Shaping a minibinder against a Nocardioides DUF6973 protein

The starting design is a 65-residue minibinder with three helices, modelled against a mostly helical face of a DUF6973 domain-containing protein from Nocardioides.

Target sequence: MPLHVARLYRAARGAGASRRAALDALLVSALALLRSATGVAERPGLRNACRHFAWQACLTARHGEDLASAVAEEQERGSTRAEDSAVDRHNNGVGRRYGELHAEALRAMPVRRAVTLLCDAALPMWRSGELQVVAPVRHRHR

Starting design: QLIEAITEFADFIDSLDEEELDEFYEYLKEFKEYDFKYDDDDDELFDEFFFYLGFALKKKRKKLK

This is the structural model for those sequences.
């Protein structure tokens, strides 16, 4: 799923975020996208789950659940596949809960380290069944 | 991933006025503070991303002069 930078900025601002908080949300989203692409898993679905988890956990820790939720819903608006959006919304929610629980620790470290740590945490959370991945579209062969 | 992220940010930067550009440029500098703490290969991707963002901001500021 692509990163909708301008839309996310406007969604954050519309939800009442300062310009700095909105810019932070964009940069955090980009770091989560980039780190999940290089460091977590070989499967695109798990990378996507990691991206959404890390992004939302970090944003919640830094800015609170309301801002994190507002930008997440804008990211999901206009998705071409309802199943993908449902999985993304699930993983976003898991991320927000994790970020809320661990907010103090996450805020106490450089944001790059927080994003990396969150991406690393996604693997055991997927193994435990807390994170979901999108089913391959090719399963319609039958 | 890197190219797609840079493209989306470049489009966003093109939409900003002068005050918003200045604010983004200043915040990006604060956001990049990690360079003195990290020195490993995984950070090259982030460094490249931040380099291109800085370039795009600089280019847009020249257009607004």
């Amino acid at each position: 799923m692509p990163l909708h930078v301008a839309r996310l900025y406007r969604a954050a601002r519309g939800a009442g975020a300062s310009r700095r908080a909105a810019l932070d949300a964009l940069l955090v989203s980009a770091l989560a996208l980039l780190r999940s692409a290089t460091g977590v898993a070989e499967r695109p679905g798990l990378r996507n789950a990691c991206r959404h988890f890390a992004w939302q956990a970090c944003l919640t820790a830094r800015h609170g659940e309301d801002l994190a939720s507002a930008v997440a819903e804008e990211q999901e608006r206009g998705s071409t596949r309802a199943e993908d959006s449902a999985v993304d919304r699930h993983n976003n929610g898991v991320g927000r809960r994790y970020g809320e629980l661990h907010a103090e620790a996450l805020r106490a470290m450089p944001v790059r380290r927080a994003v990396t740590l969150l991406c690393d945490a996604a693997l055991p959370m997927w193994r435990s069944g807390e994170l979901q991945v999108v089913a391959p579209v090719r399963h319609r062969h039958r | 991933q890197l190219i797609e992220a840079i493209t989306e940010f470049a489009d966003f930067i093109d939409s900003l006025d002068e005050e918003e550009l200045d604010e983004f440029y200043e915040y990006l500098k604060e956001f990049k503070e990690y360079d003195f703490k990290y020195d490993d290969d995984d950070d090259e991707l982030f460094d490249e991303f931040f380099f291109y963002l800085g370039f795009a901001l600089k280019k847009k500021r020249k257009k607004l002069k």

All structures, and all verdicts on whether a mutation helps, hurts or preserves binding, are computed rather than measured.

On the binder's first helix, F9 and F12 cover a nonpolar patch around target V5 and L26. On the second, F24, Y27 and F31 lie along target L23, L27 and L31, while E19, E23 and E30 form salt bridges with target R19 and R20. The third brings F46, F49 and F50 to the area around target L31 and L34, and loop residues D42 and D43 pair with target R35. Each trial mutates the incumbent, the best design so far, and is compared with it. Residues belong to the binder unless marked as the target's.

1. Mutating E to M at position 19, E to R at 23 and F to V at 31 is predicted to be severely damaging. Both glutamates give up salt bridges with target R19, and the new arginine puts a like charge beside it. The small valine keeps target L27 but no longer reaches target L31 or V111. Repulsion and lost packing probably both contribute, and the starting design stays.

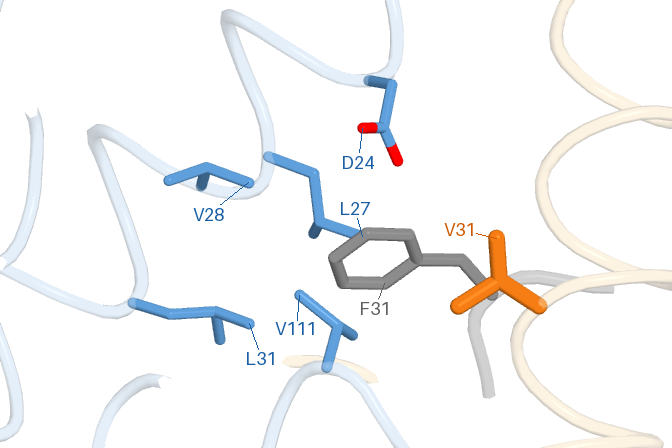
F to V at position 31, with the old side chain gray, the new one orange and target residues, including L27, L31 and V111, blue. Dashes in these pictures mark polar contacts in a single prediction; only those that persist from model to model count as bonds in the text.

2. With F to K at position 36, D to N at 43 and L to V at 45, predicted affinity increases. V45 keeps the contact with target L34 and adds target T38. N43 loses the salt bridge to target R35 and only grazes target R112, while position 36 has no lasting contact before or after. The added packing may help, but no mutation can be credited alone. All three are carried forward.

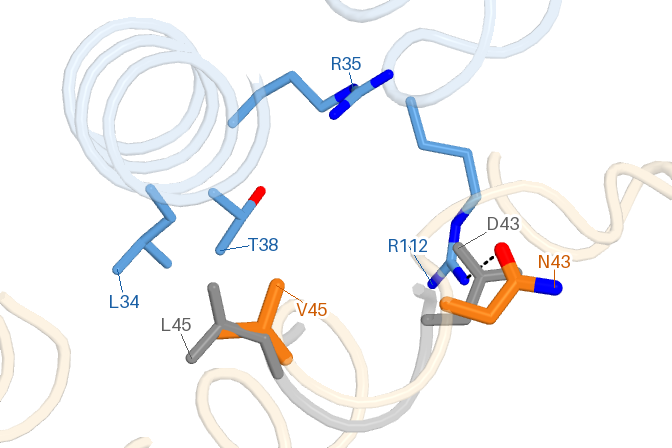
L to V at position 45 and D to N at 43, with target L34, R35, T38 and R112.

3. Changing N to T at position 43 and D to L at 47 is expected to give a much weaker binder. The variant cannot be placed reliably on the target. In the incumbent, D47 pairs with target R112, and leucine's inability to form that salt bridge is a plausible cause.

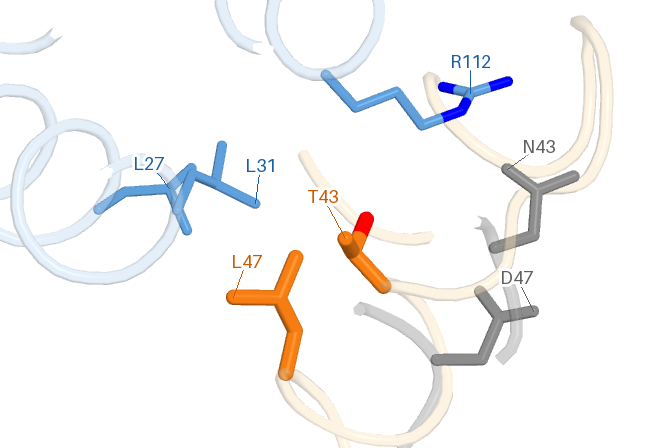
N to T at position 43 and D to L at 47, with target L27, L31 and R112.

4. Predicted affinity decreases with L to I at position 28 and N to L at 43. I28 still meets target L27, and L43 only brushes target R112 and T116. F31 also slips off target L31. Isoleucine, which branches near the backbone, may disturb the second helix, while the loop leucine gains little packing in return.

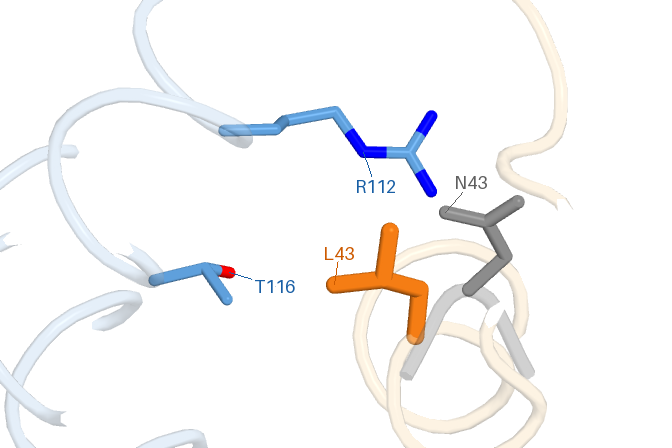
N to L at position 43, with target R112 and T116.

5. The pair F to W at position 46 and F to V at 49 is predicted to be very damaging. Tryptophan keeps target L31 and L34 and adds target A30, but leaves target R35 and R112. Where F49 covered target L27, A30 and L34, valine scarcely reaches the last. The larger ring apparently cannot compensate for these losses.

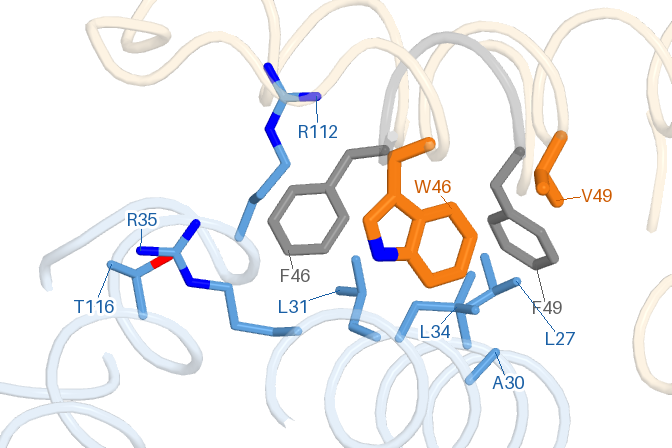
F to W at position 46 and F to V at 49, with target A30, L31, L34, R35 and R112.

6. After Q to W at position 1, F to Y at 9 and F to D at 46, predicted affinity decreases sharply. W1 extends onto target L34 and T38, the tyrosine hydrogen-bonds to the backbone of target L26, and D46 pairs with target R35 and R112. However, position 46 abandons target L31 and L34, and L2 and V45 also lose target L34. The new contacts seem a poor exchange for that nonpolar cover.

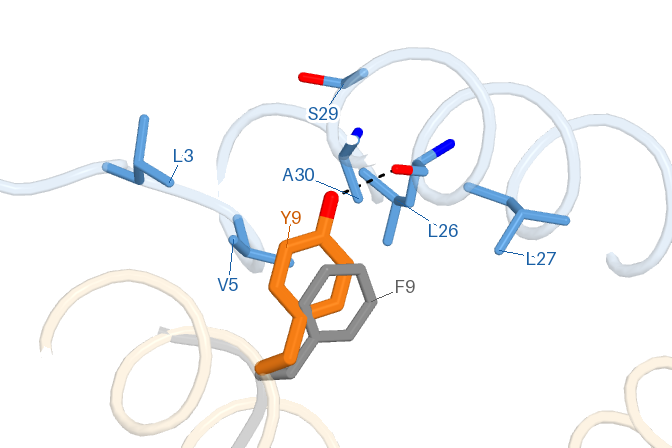
F to Y at position 9, with target V5, L26, L27 and A30.

7. The single mutation F to K at position 12 is predicted to be highly damaging. No dependable bound arrangement emerges. F12 rests among target V5, A6, Y9, L23 and L26, where lysine would probably bury a charge without a partner. Because nothing else changes, the loss can be assigned to this position.

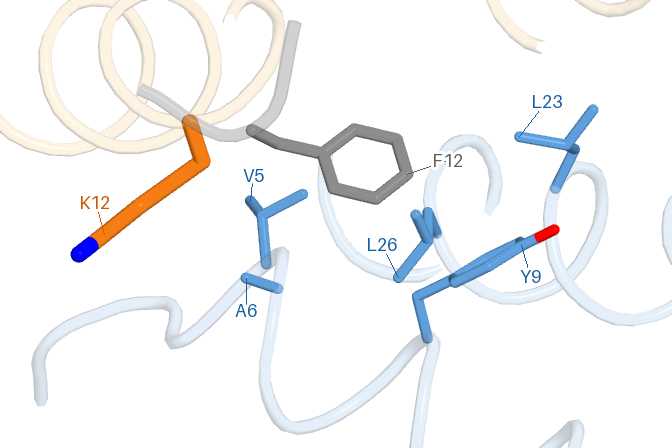
F to K at position 12, laid onto the incumbent's pose, with target V5, A6, Y9, L23 and L26.

8. A far weaker binder is expected from F to L at position 9, F to W at 12 and S to Y at 15. W12 keeps the same target neighbours, and Y15 finds no stable partner. L9 retains target V5 but loses target L26, L27 and A30, making the smaller side chain the likeliest cause.

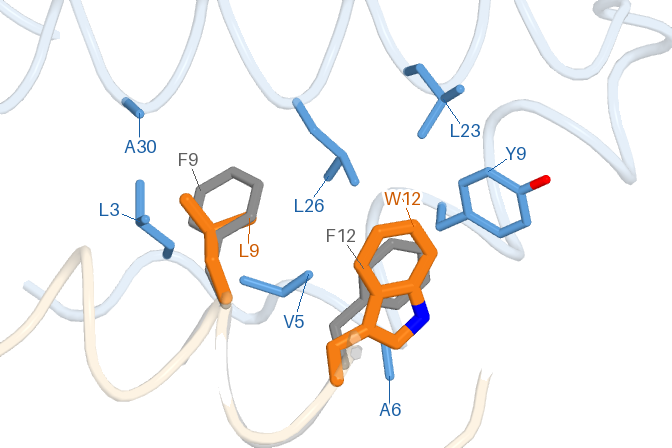
F to W at position 12 and F to L at 9, with target V5, Y9, L23, L26 and A30.

9. Combining F to I at position 24 with K to P at 37 greatly decreases predicted affinity. I24 holds target L23 but loses target L27, and F46 leaves target L34. P37 gains a contact with target R112, but proline lacks the backbone hydrogen that helices use for bonding and may distort the second helix.

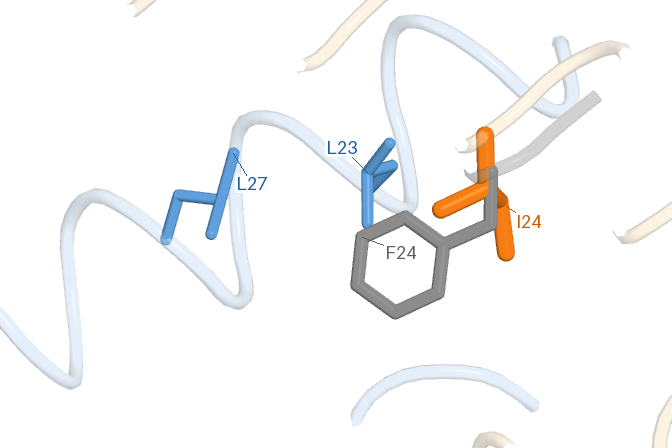
F to I at position 24, with target L23 and L27.

10. Together, E to K at position 8, F to L at 46 and L to M at 53 are predicted to be damaging. K8 only skims target L3 and V5, against which the glutamate rested. L46 keeps target L31, L34 and R112 but not R35, and M53 loses a faint contact with target L27. Several small losses may add up.

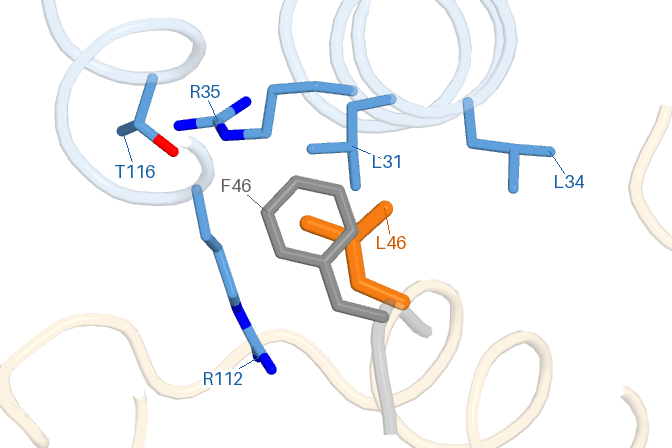
F to L at position 46, with target L31, L34, R35 and R112.

11. Mutating E to W at position 4 is predicted to be tolerated, with essentially no change. Tryptophan lies against target P2, which the glutamate hardly reached. Extra contact near the target's chain end seems to be worth little, and the mutation is not kept.

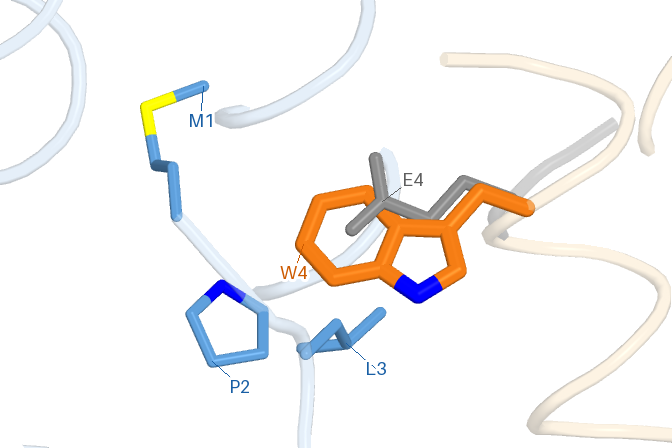
E to W at position 4, with target M1, P2 and L3.

12. With F to Y at position 24 and F to M at 46, predicted affinity decreases steeply. The variant's placement is uncertain, so only the old contacts offer clues. Tyrosine may push a hydroxyl against target L23 and L27, and flexible methionine may cover target L31 and L34 less well.

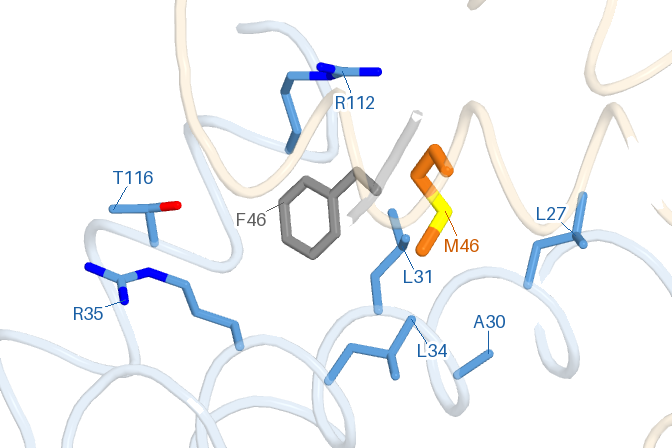
F to M at position 46, laid onto the incumbent's pose, with target L31, L34, R35 and R112.

13. The pair D to N at position 39 and F to L at 46 is predicted to be advantageous. L46 keeps target L31, L34 and R112, and the loop engages: N39 now meets target R112, D41 makes a backbone hydrogen bond with that arginine, and N43 hydrogen-bonds to target T38. The same leucine appeared in the unfavorable trial 10, so the gain may come from the loop or the combination. This design becomes the incumbent.

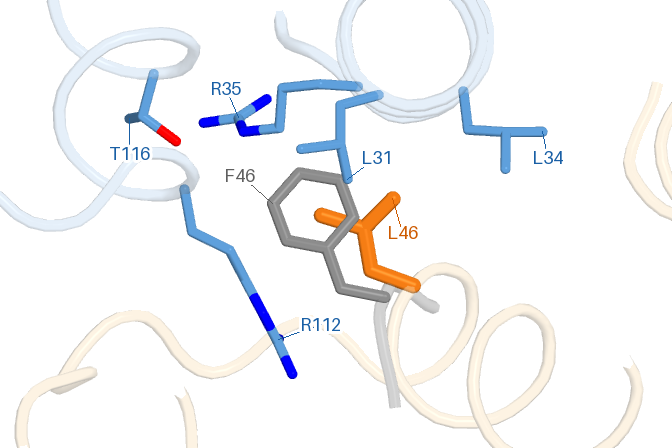
F to L at position 46, with target L31, L34, R112 and T116.

14. Changing L to D at position 2, D to L at 41 and D to E at 47 is expected to give a much weaker binder. D2 sets a charge against nonpolar target L34, and L41 loses the hydrogen bonds to target R112 and T116. E47 preserves the salt bridge with target R112, so the other two mutations are the likelier causes.

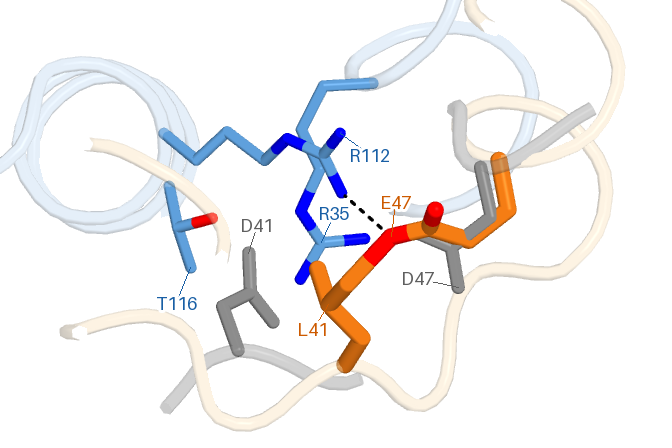
D to L at position 41 and D to E at 47, with target R35, R112 and T116.

15. Predicted affinity decreases greatly with Y to H at position 38, D to Y at 47 and F to L at 49. The modelled complex is too uncertain to read. Y38 had only glancing contacts, so suspicion falls on removing the D47 salt bridge to target R112 and shrinking the side chain over target A30 and L34.

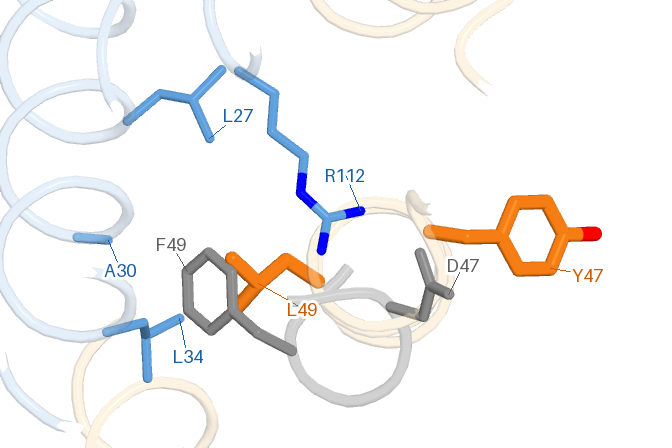
F to L at position 49 and D to Y at 47, with target A30, L34 and R112.

16. A stronger binder is expected from F to L at position 50 alone. The ring lay against target L27 and L31, whereas leucine merely grazes target L27 and R112, so local contacts do not explain the gain. Elsewhere, F31 regains target L31, Y34 meets target M109 and Y38 settles on target P110. The smaller residue may let the second helix seat better, and it is carried forward.

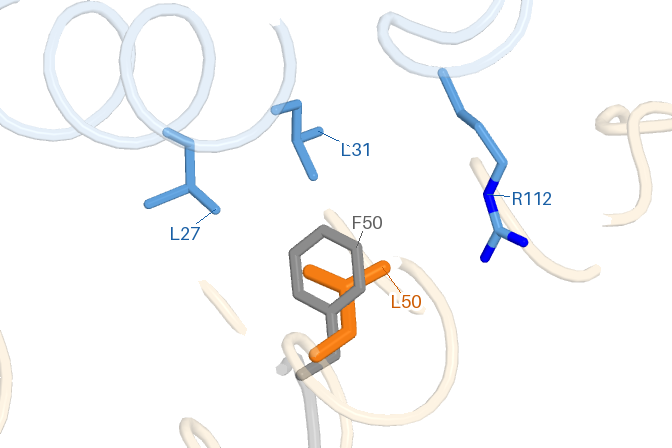
F to L at position 50, with target L27, L31 and R112.

17. Mutating Y to R at position 27, E to Y at 30 and F to W at 31 is predicted to be severely damaging. R27 loses the tyrosine's packing against target L23 and L27 and its hydrogen bond to target D24. It also brings positive charge near target R20, just as Y30 removes the salt bridge there. W31 picks up target D24 and V28, apparently too little to compensate.

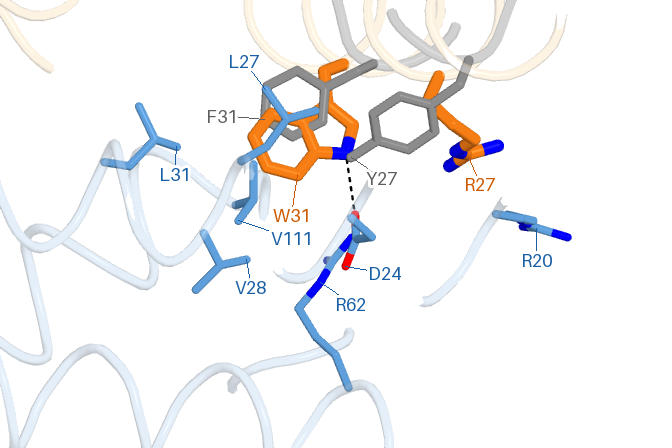
F to W at position 31 and Y to R at 27, with target R20, D24, L27, V28 and L31.

18. With F to I at position 24, E to D at 30 and L to F at 53, a far weaker binder is expected. No trustworthy placement is found. F24 and L53 both touched target L27, so reshaping them may spoil that fit, and the shorter aspartate may struggle to reach target R20.

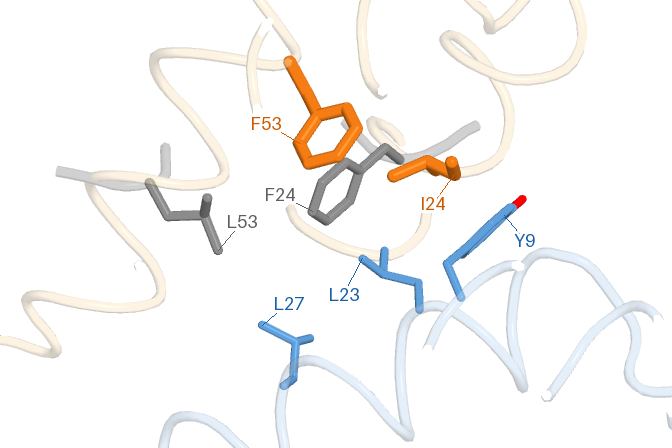
F to I at position 24 and L to F at 53, with target Y9, L23 and L27.

19. The combination of F to Y at position 9, F to E at 24 and Y to K at 27 sharply decreases predicted affinity. The binding geometry is again unresolved. Charged side chains replace the rings covering target L23 and L27, probably a poor match, and the hydroxyl at position 9 may add to the cost.

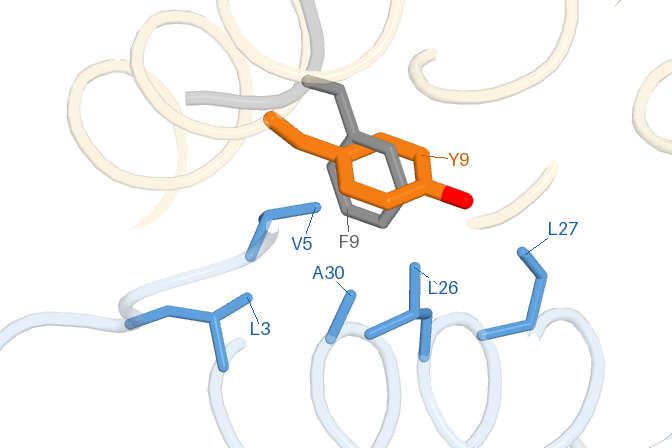
F to Y at position 9, laid onto the incumbent's pose, with target V5, L26, L27 and A30.

The best design comes from trial 16 and carries F to K at position 36, D to N at 39 and 43, L to V at 45, and F to L at 46 and 50. It is expected to be a much stronger binder than the start, and its interface is modelled with confidence.

Final design: QLIEAITEFADFIDSLDEEELDEFYEYLKEFKEYDKKYNDDDNEVLDEFLFYLGFALKKKRKKLK

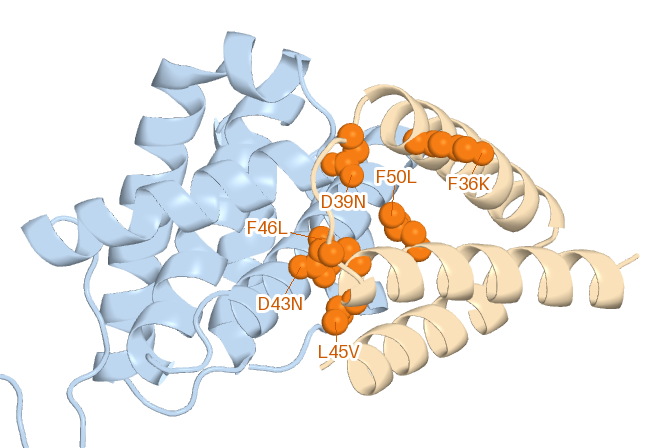
The final complex, with the target pale blue, the binder pale orange and side chains that differ from the start as orange spheres.

The predictions favor a nonpolar centre bordered by acidic and polar residues. F12, around target V5, Y9 and L26, has the most direct support. F9, F24, Y27, F31 and F49 cover the leucine-rich stretch from target L23 to L34 and appear worth keeping, although each was changed only alongside other mutations. Larger is not always better: leucine suffices at position 46 and is preferred to phenylalanine at 50.

At the border, the favored design sets E19, E23 and E30 against target R19 and R20, and D35, D40 and D47 against target R112 and R113. Small polar loop residues, N39, D41 and N43, engage target R112, T116 and T38. The predictions argue against placing charges on the nonpolar patches, basic residues beside target arginines or proline in the second helix, and against trading the polar partners of target R112 for hydrophobic ones.